Tuning an antibody against a gamma carbonic anhydrase family protein

The surface this antibody covers is a short strand and the loops around it, on a gamma carbonic anhydrase family protein from Actinomycetota. Positive and negative side chains sit close together there, alongside prolines and other nonpolar patches. Every structure and outcome here is computed rather than measured, with each design judged at its predicted interface.

Target sequence, possibly one domain of the protein: MTEDLATIVGRGCTIGHLAHLEGCTVEDEALVGTGSIVLHEAVIGARALVGAGAVVPGRMHVPPGSMALGTPAKIREGVDTDPLILPGVKTYISRGRTFREQMRRID

Starting antibody Fv: VH: QVQLQQPGAELVMPGASVKLSCKASGYTFTDALMHWVKQRPGEGLEWIGEIDPEDDFTNDNQKFKGKATLTVDKSSSTAYMQLSSLTSEDSAVYYCARRSGTDEGIYGMQYWGQGTSVTVSS VL: DIQMTQSPSSLSASLGGKVTITCKASQDIYRQVAWYQHKPGKGPRLLIHYSNTLAPGIPSRFSGSGSGRDYSFSISNLEPVDIATYYCLQSYRSATFGAGTKLELK

The predicted pose of the binder on its target:
């Protein structure tokens, strides 16, 4: 969409189906849920989780290890995201619902 | 403009409970997490826990489970911490602090109350 | 729990000088560290967040650095108003303060 903004995806990230990454940065080992949208200049911190269907507004910073849920996304901190990201089978969290789907891992 | 108002002092009996308040103003109360921090005389700061005022989700320091209970009252924009079964180890200053919620990359607690001094009489 | 080992526990330094305080985390905290100044009778004051970013209104004589588990905080051109206790705080998983560093001027 924006010709001058690259989308940067770090190592070990999991990007769900139909996720739209538009000129943002996704740091290492983050999970970006199915059908989510991450807008220009947003930063998804290392091991952070973007919930399925969430919309991360432009320039929003999702801290490392936190979650971004909803439309527009709200940051939820203090929840250990490692169990949600580390399994080989993708798990989504959206408004208290959990989904399972095969995701593509990017190394 | 953001303000967190705490009462200055509480004197309480051993074995009792106390409910500390933190009244927030100058922002939308449900947009940011509220944290609680303890400092005993002559000691360092200790994190107690945090609460999300929107849905009452809490994340508590394991050390304070059973001791501290965090709640909010959205209608009065007030966060509460109840301390139970008080002992002399609970005599301390207790701070509330608000984290910047989302927006421009501030990853810390920018706004603090002045603290409530709790004294548990022996 | 993530432990934060803060060093030193106290410092004495001259006006106009520089001090450095360190915190070591028990695991990688992905730069989720902030530094606070605390003076008696007041709430703590945020100085640095995300390892090296100045908080709004904080003078540039305060600085931070580090990644992984190892983090540093420095004050240059020390002023009398810098007499305080300084704390690191990790917020990657829950939150944990370092034990604090009391700064005194000679």
């Amino acid at each position: 969409m924006t010709e001058d903004l690259a989308t940067i995806v770090g190592r070990g990230c999991t990007i769900g189906h139909l996720a739209h990454l538009e000129g943002c940065t996704v740091e290492d080992e983050a999970l970006v849920g199915t059908g989510s949208i991450v807008l220009h200049e947003a930063v998804i911190g290392a091991r952070a989780l973007v919930g399925a269907g969430a919309v991360v507004p432009g320039r929003m910073h999702v801290p490392p290890g936190s979650m971004a849920l909803g439309t527009p996304a709200k940051i939820r901190e203090g929840v250990d995201t490692d169990p949600l990201i580390l399994p080989g089978v993708k798990t989504y969290i959206s408004r208290g619902r959990t989904f399972r789907e095969q995701m593509r891992r990017i190394d | 403009q953001v303000q967190l108002q705490q009462p200055g002092a509480e004197l309480v009996m051993p074995g009792a409970s106390v409910k500390l308040s933190c009244k927030a103003s100058g922002y939308t109360f449900t947009d940011a997490l509220m944290h609680w921090v303890k400092q005993r005389p002559g000691e360092g700061l200790e994190w107690i826990g945090e609460i999300d005022p929107e849905d009452d989700f809490t994340n508590d320091n394991q050390k304070f489970k059973g001791k501290a209970t965090l709640t909010v009252d959205k209608s009065s924009s007030t966060a509460y911490m109840q301390l139970s079964s008080l002992t002399s180890e609970d005599s301390a200053v207790y701070y509330c602090a608000r984290r910047s919620g989302t927006d421009e990359g501030i990853y810390g607690m920018q706004y603090w109350g002045q603290g409530t001094s709790v004294t548990v009489s022996s | 729990d993530i432990q934060m080992t803060q060093s030193p526990s106290s410092l004495s330094a001259s006006l106009g000088g520089k001090v450095t305080i360190t915190c070591k985390a028990s695991q990688d905290i992905y730069r989720q560290v902030a530094w606070y100044q605390h003076k008696p009778g007041k709430g703590p004051r945020l100085l640095i967040h995300y390892s090296n970013t100045l908080a709004p209104g904080i003078p540039s004589r305060f600085s931070g650095s580090g990644s992984g588990r190892d983090y540093s905080f420095s004050i240059s051109n020390l002023e009398p108003v810098d007499i305080a206790t300084y704390y690191c705080l990790q917020s990657y998983r829950s939150a944990t303060f370092g034990a604090g560093t009391k700064l005194e001027l000679k």

Antibody residues carry H: for the heavy chain or L: for the light chain, and residues without a prefix belong to the target. Numbering runs sequentially along each chain, without a standard antibody scheme. Each variant is made from, and compared with, the baseline: the best design so far.

1. Q: What's the verdict on H:L33K: a help, a hindrance, or neither?

A: Neither, by prediction, so the baseline stays. In CDR-H1, H:Leu33 rests against Glu77. Lysine might seem a natural partner for that acid, but it loses the packing and lands near the like charge of Arg76, at no apparent cost.

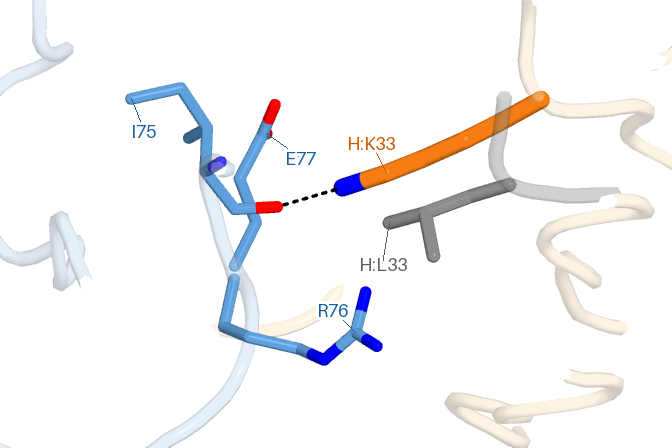
H:L33K beside Ile75, Arg76 and Glu77, with the old side chain gray, the new one orange and target residues blue, as in every close-up. Only one of the repeated predictions is pictured each time, with dashes for its possible hydrogen bonds; some don't hold up in repeat predictions, and the text doesn't count them.

2. Q: What's the binding outcome of H:R99V/L:Y92I?

A: A predicted reduction, and the pair is dropped. H:Arg99 in CDR-H3 packs against Glu77 and forms a salt bridge with it, while L:Tyr92 in CDR-L3 covers Pro64 and Gly65. The variant has no reliable modelled placement. Losing the charge or the ring could be responsible, and this pairing cannot separate them.

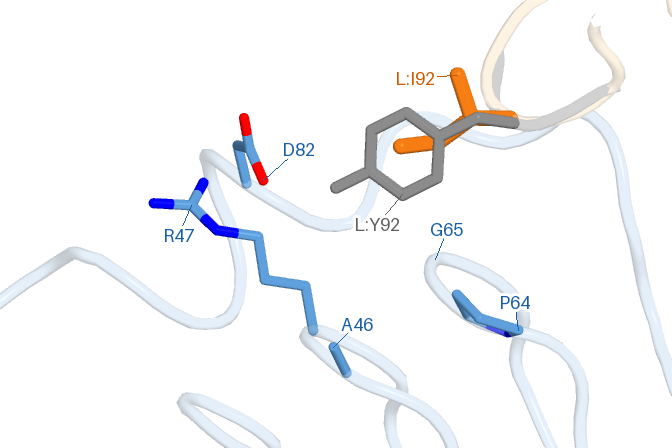
L:Y92I near Arg47, Pro64 and Gly65, with the variant laid onto the baseline's pose.

3. Q: Does the H:G101W variant lose affinity for the target?

A: No, predicted affinity is preserved, and the baseline is unchanged. H:Gly101 in CDR-H3 makes no consistent contact, whereas tryptophan reaches Pro63, Ile75 and Glu77. There is evidently room for a large ring, but touching more of the target does not automatically improve a design.

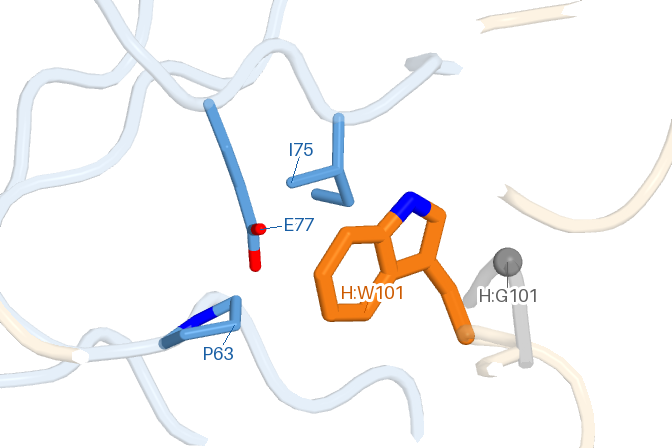
H:G101W among Pro63, Ile75 and Glu77.

4. Q: Does H:D52W weaken or strengthen binding?

A: It weakens predicted binding sharply and is discarded. H:Asp52 in CDR-H2 forms salt bridges with Lys74 and Arg76. With tryptophan there, the model cannot settle on a dependable complex. The swap removes a charge and adds considerable bulk, which may crowd those long target side chains.

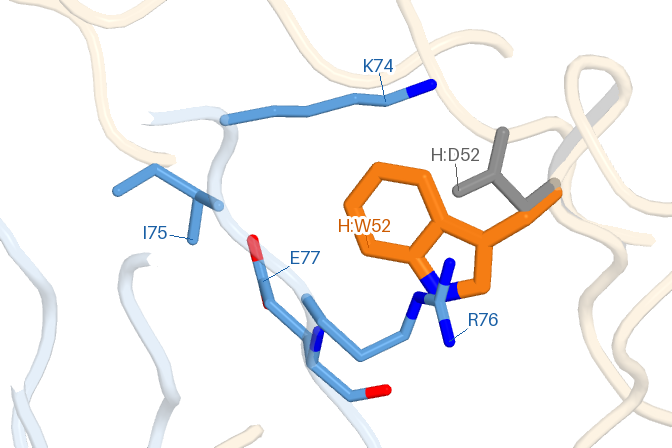
H:D52W near Lys74 and Arg76, with the variant laid onto the baseline's pose.

5. Q: If I introduce L:Y30Q, does binding go down?

A: No, modelled binding holds steady, and tyrosine stays. L:Tyr30 in CDR-L1 lies against Ala46, Arg47 and Pro64 and hydrogen-bonds to Arg47. Glutamine keeps only the Pro64 contact. Elsewhere, H:Tyr107 loses its hydrogen bond to His61 and L:Gln32 leaves Pro64, while the heavy chain gains packing along Lys74, Ile75 and Arg76, perhaps compensating.

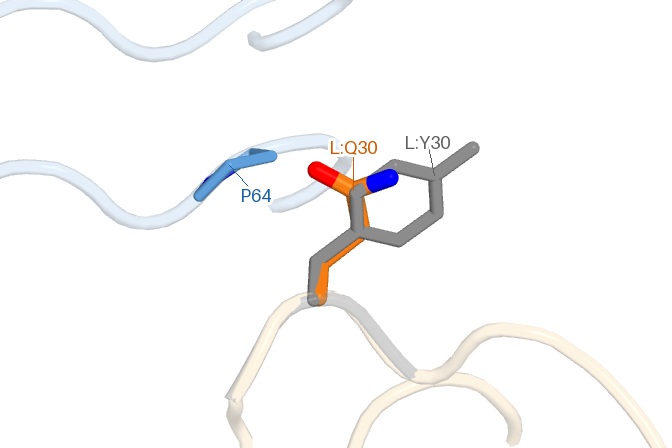
L:Y30Q beside Pro64, with the old binder laid onto the new pose.

6. Q: Is H:Y107A a help, a hindrance, or neither?

A: A major hindrance in the prediction, so it is left behind. H:Tyr107 in CDR-H3 sits against His61 and Pro63 and hydrogen-bonds to the histidine. Alanine removes both ring and hydroxyl, and no trustworthy pose emerges. Aromatic rings pack well against histidine and proline, and a methyl group probably cannot fill that space.

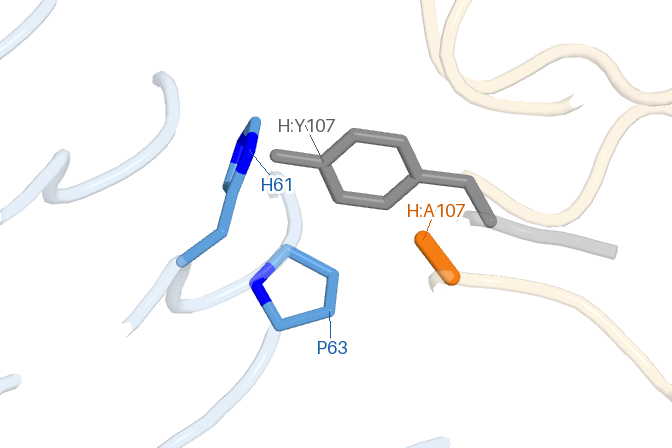
H:Y107A next to His61 and Pro63.

7. Q: What does H:D52A do to binding?

A: No meaningful shift is predicted, and the baseline stands. The salt bridges from H:Asp52 to Lys74 and Arg76 disappear, leaving alanine just grazing Arg76. Since this charge can go, the trouble with tryptophan was more likely its size. Neighbouring H:Glu54 and H:Asp55 may supply enough negative charge.

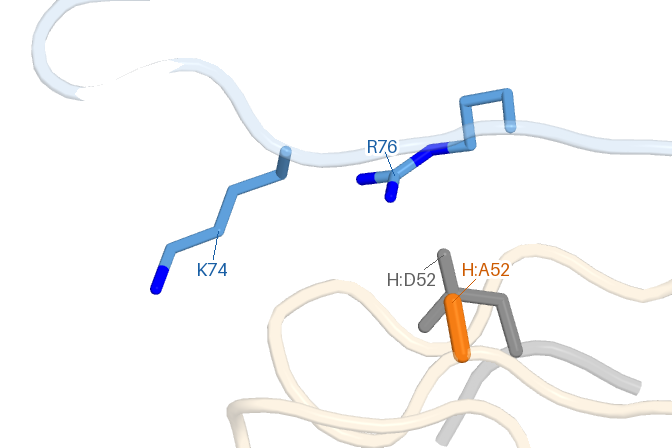
H:D52A facing Lys74 and Arg76.

8. Q: Does the H:D55Y variant lose affinity?

A: Yes, much of the predicted affinity is lost, so aspartate stays. H:Asp55 in CDR-H2 forms a salt bridge with Arg76, and the tyrosine variant finds no convincing placement. That charge pair may be important, or the ring may be too big. Without a small neutral replacement to compare, both explanations remain open.

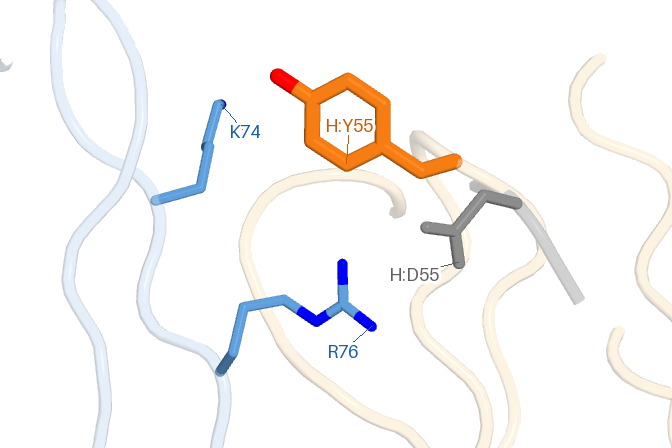
H:D55Y near Lys74 and Arg76.

9. Q: Does H:Y107F weaken or strengthen binding?

A: It strengthens predicted binding and becomes the baseline. Phenylalanine gives up the hydrogen bond to His61 but still packs against His61 and Pro63. Meanwhile L:Tyr50 gains contact with His61, and L:Gln32 hydrogen-bonds to the Pro64 backbone. Together with the alanine result, this suggests the ring is what counts, and removing the hydroxyl may let its neighbours settle better.

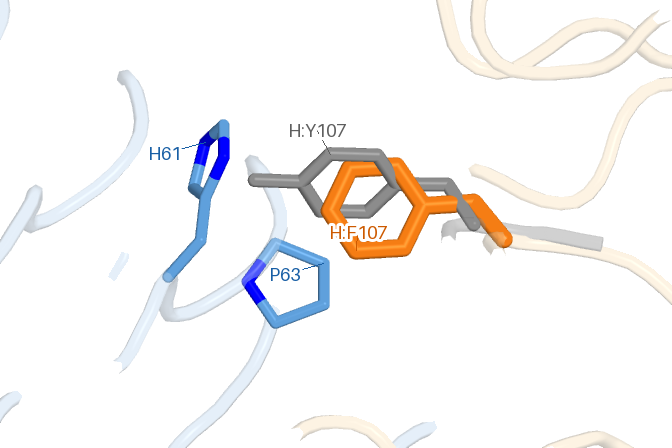
H:Y107F against His61 and Pro63.

10. Q: If I introduce H:E104T/L:Y30R, does binding go down?

A: Yes, predicted binding drops steeply, and neither swap is kept. H:Glu104 in CDR-H3 has no lasting target contact, while L:Tyr30 covers Ala46, Arg47 and Pro64. The variant's placement is too uncertain to read contacts from. Both swaps make the antibody more positive, but this result alone cannot assign the blame.

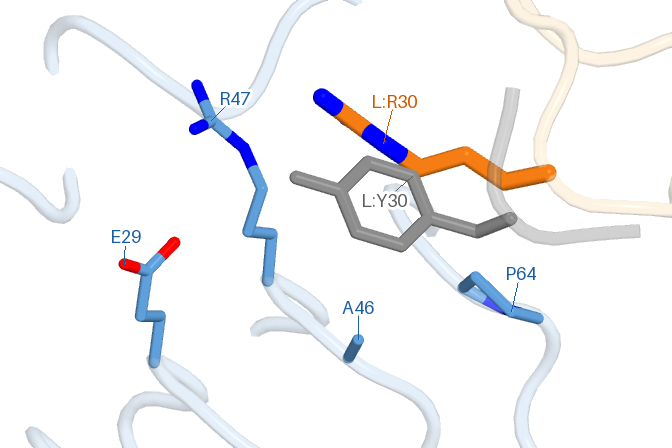
L:Y30R near Glu29, Ala46, Arg47 and Pro64.

11. Q: What's the verdict on L:Y30R alone?

A: A severe predicted hindrance, so it is set aside. Again there is no dependable pose, which shows this swap is enough to cause a large loss without H:E104T. Neutral glutamine was tolerated, so losing tyrosine's ring and its hydrogen bond to Arg47 is an unlikely explanation. Repulsion between the new arginine and Arg47 is more plausible.

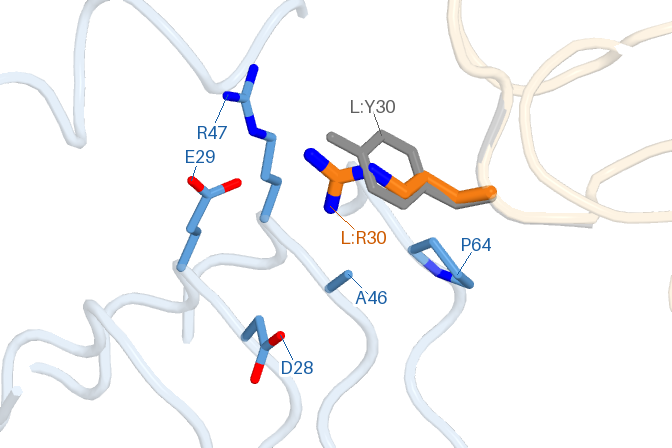
L:Y30R near Glu29, Arg47 and Pro64, with the variant laid onto the baseline's pose.

12. Q: What's the binding outcome of L:Y30P?

A: A computed reduction, and the baseline holds. Like glutamine, proline keeps Pro64 and loses Ala46 and Arg47, so those losses alone do not explain it. Its rigid backbone may reshape the loop and shift the antibody. Consistent with that, H:Thr102 moves from Ile75 to Met60 and Ala73, H:Asn59 stops packing on Gly78, and L:Arg93 loses its hydrogen bond to Thr81.

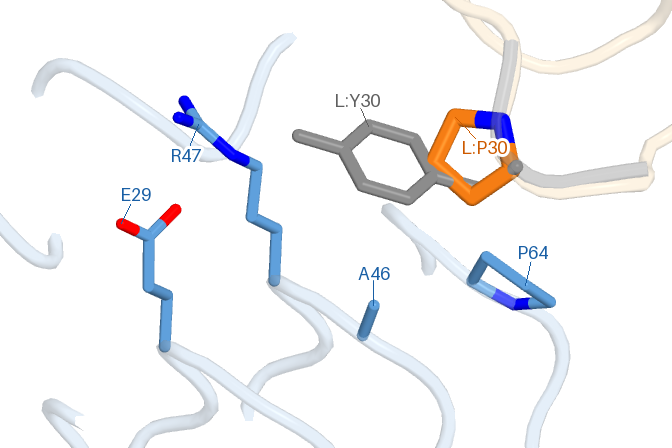
L:Y30P near Ala46, Arg47 and Pro64.

13. Q: Does the H:F57W/L:S91R variant lose affinity?

A: No, it gains predicted affinity, and both swaps enter the baseline. In CDR-H2, H:Trp57 covers Arg76 and Val79 as phenylalanine did. In CDR-L3, L:Ser91 only brushed Glu77, whereas arginine packs against it and makes a backbone-to-backbone hydrogen bond with Gly78. L:Arg93 also trades hydrogen bonds with Gly65 and Thr81 for contact with Val79, and H:Leu33 reaches Lys74. Neither swap can claim the credit from this variant alone.

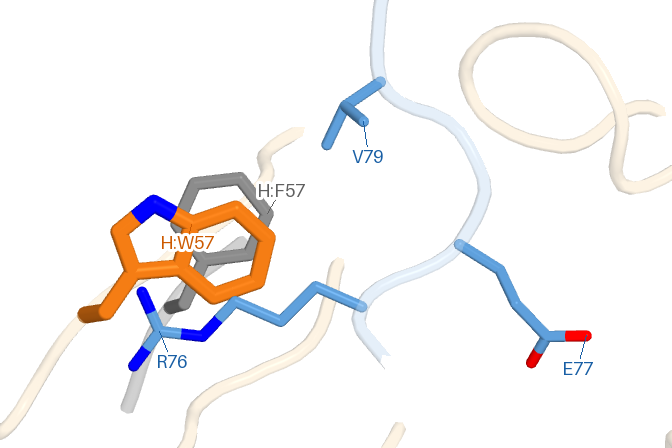
H:F57W beside Arg76, Glu77 and Val79.

14. Q: Does the reversal L:R91S weaken or strengthen binding?

A: It weakens modelled binding, so arginine remains. Serine keeps the backbone hydrogen bond with Gly78 but no longer packs against Glu77. Farther off, H:Asp31 takes over from H:Asp52 in pairing with Lys74, and L:Gln32 loses its bond to Pro64. With H:Trp57 held constant, this shows that L:Arg91 contributes, probably through its side chain's fit against Glu77.

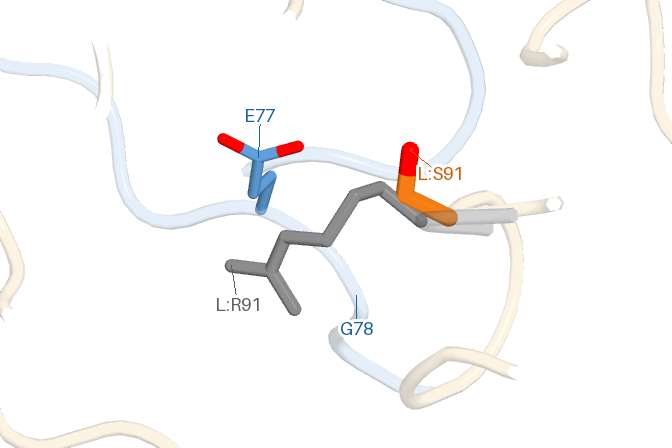
L:R91S beside Glu77 and Gly78.

15. Q: If I introduce H:W57D, does binding go down?

A: Yes, predicted binding falls a long way, and tryptophan is retained. Aspartate still touches Arg76 and adds a salt bridge to it, but abandons Val79. L:Arg91 also loses its backbone bond with Gly78, and L:Arg93 ends up near the like charge of Arg47. A broad ring spanning Arg76 and Val79 seems to be worth more than another charge pair.

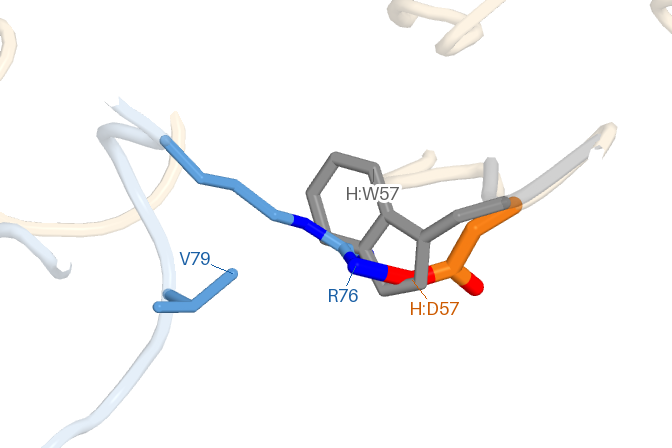
H:W57D next to Arg76 and Val79.

16. Q: Would you call H:E54I a help, a hindrance, or neither?

A: Neither, really, in the prediction, so glutamate stays. H:Glu54 in CDR-H2 forms a salt bridge with Lys74, while isoleucine only skims Lys74 and Arg76. New hydrogen bonds from H:Arg99 to the Ile75 backbone and from L:Tyr50 to His61 may offset the loss. Like H:Asp52, this acid looks individually dispensable.

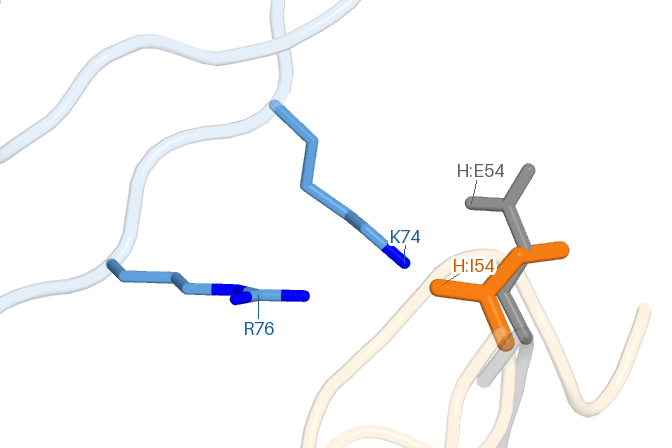
H:E54I near Lys74 and Arg76.

17. Q: What's the binding outcome of L:R91K?

A: A large predicted reduction, and the swap is dropped. Lysine forms a salt bridge with Glu77, but lacks arginine's packing there and the backbone bond with Gly78. H:Leu33 also loses touch with Lys74. Positive charge alone is evidently insufficient, and arginine's flat, wide tip may fit better. The contacts do not fully explain why lysine costs more than serine.

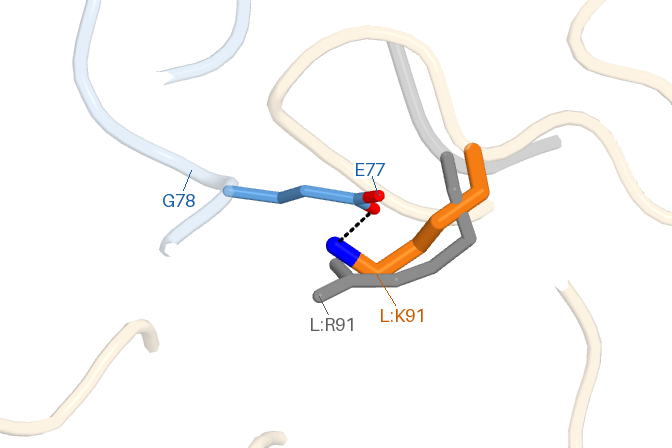
L:R91K beside Glu77 and Gly78.

18. Q: Does the L:Q32V variant lose affinity?

A: No, it gains computed affinity and becomes the baseline. L:Gln32 in CDR-L1 packs against Pro64 and hydrogen-bonds to its backbone, and valine keeps just the packing. A compact nonpolar group may suit the proline ring better. The contacts do not explain the gain, though, since H:Leu33 also leaves Lys74 and L:Arg93 approaches the like charge of Arg47.

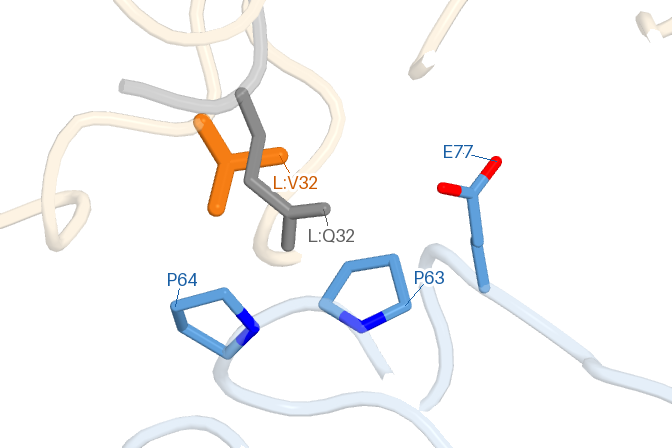
L:Q32V near Pro63, Pro64 and Glu77.

The best design overall carries H:F57W/H:Y107F/L:Q32V/L:S91R. Its interface is confidently modelled, and its predicted binding is far better than the starting antibody's.

Final antibody Fv: VH: QVQLQQPGAELVMPGASVKLSCKASGYTFTDALMHWVKQRPGEGLEWIGEIDPEDDWTNDNQKFKGKATLTVDKSSSTAYMQLSSLTSEDSAVYYCARRSGTDEGIFGMQYWGQGTSVTVSS VL: DIQMTQSPSSLSASLGGKVTITCKASQDIYRVVAWYQHKPGKGPRLLIHYSNTLAPGIPSRFSGSGSGRDYSFSISNLEPVDIATYYCLQRYRSATFGAGTKLELK

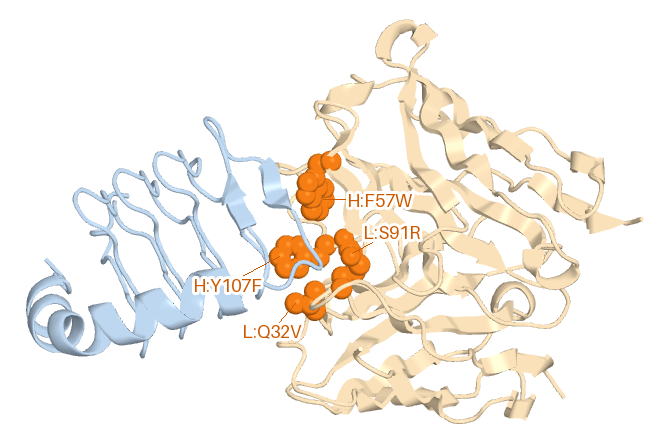
The whole final complex, with the target pale blue, the antibody pale orange and the side chains that differ from the start as orange spheres.

So what does this target want from a binder? Around His61, Pro63 and Pro64, the predictions favor nonpolar packing: phenylalanine at H:107 and valine at L:32, with L:Tyr30, L:Tyr50 and L:Tyr92 alongside. Across Arg76 and Val79, they favor an aromatic ring at H:57. At Glu77 they favor arginine specifically at L:91, which in the final model both packs and forms a salt bridge, next to H:Arg99. The acids of CDR-H2 meet Lys74 and Arg76, where H:Asp55 is best kept, though H:Asp52 or H:Glu54 can each be spared. L:Arg93 pairs with Asp80 and Asp82, but its importance is untested.

The predictions disfavor bulky rings at H:52 and H:55, arginine or proline at L:30, stripping the ring from H:57 or H:107, and serine or lysine at L:91. On this surface, they often reward a side chain's fit more than an extra salt bridge or hydrogen bond.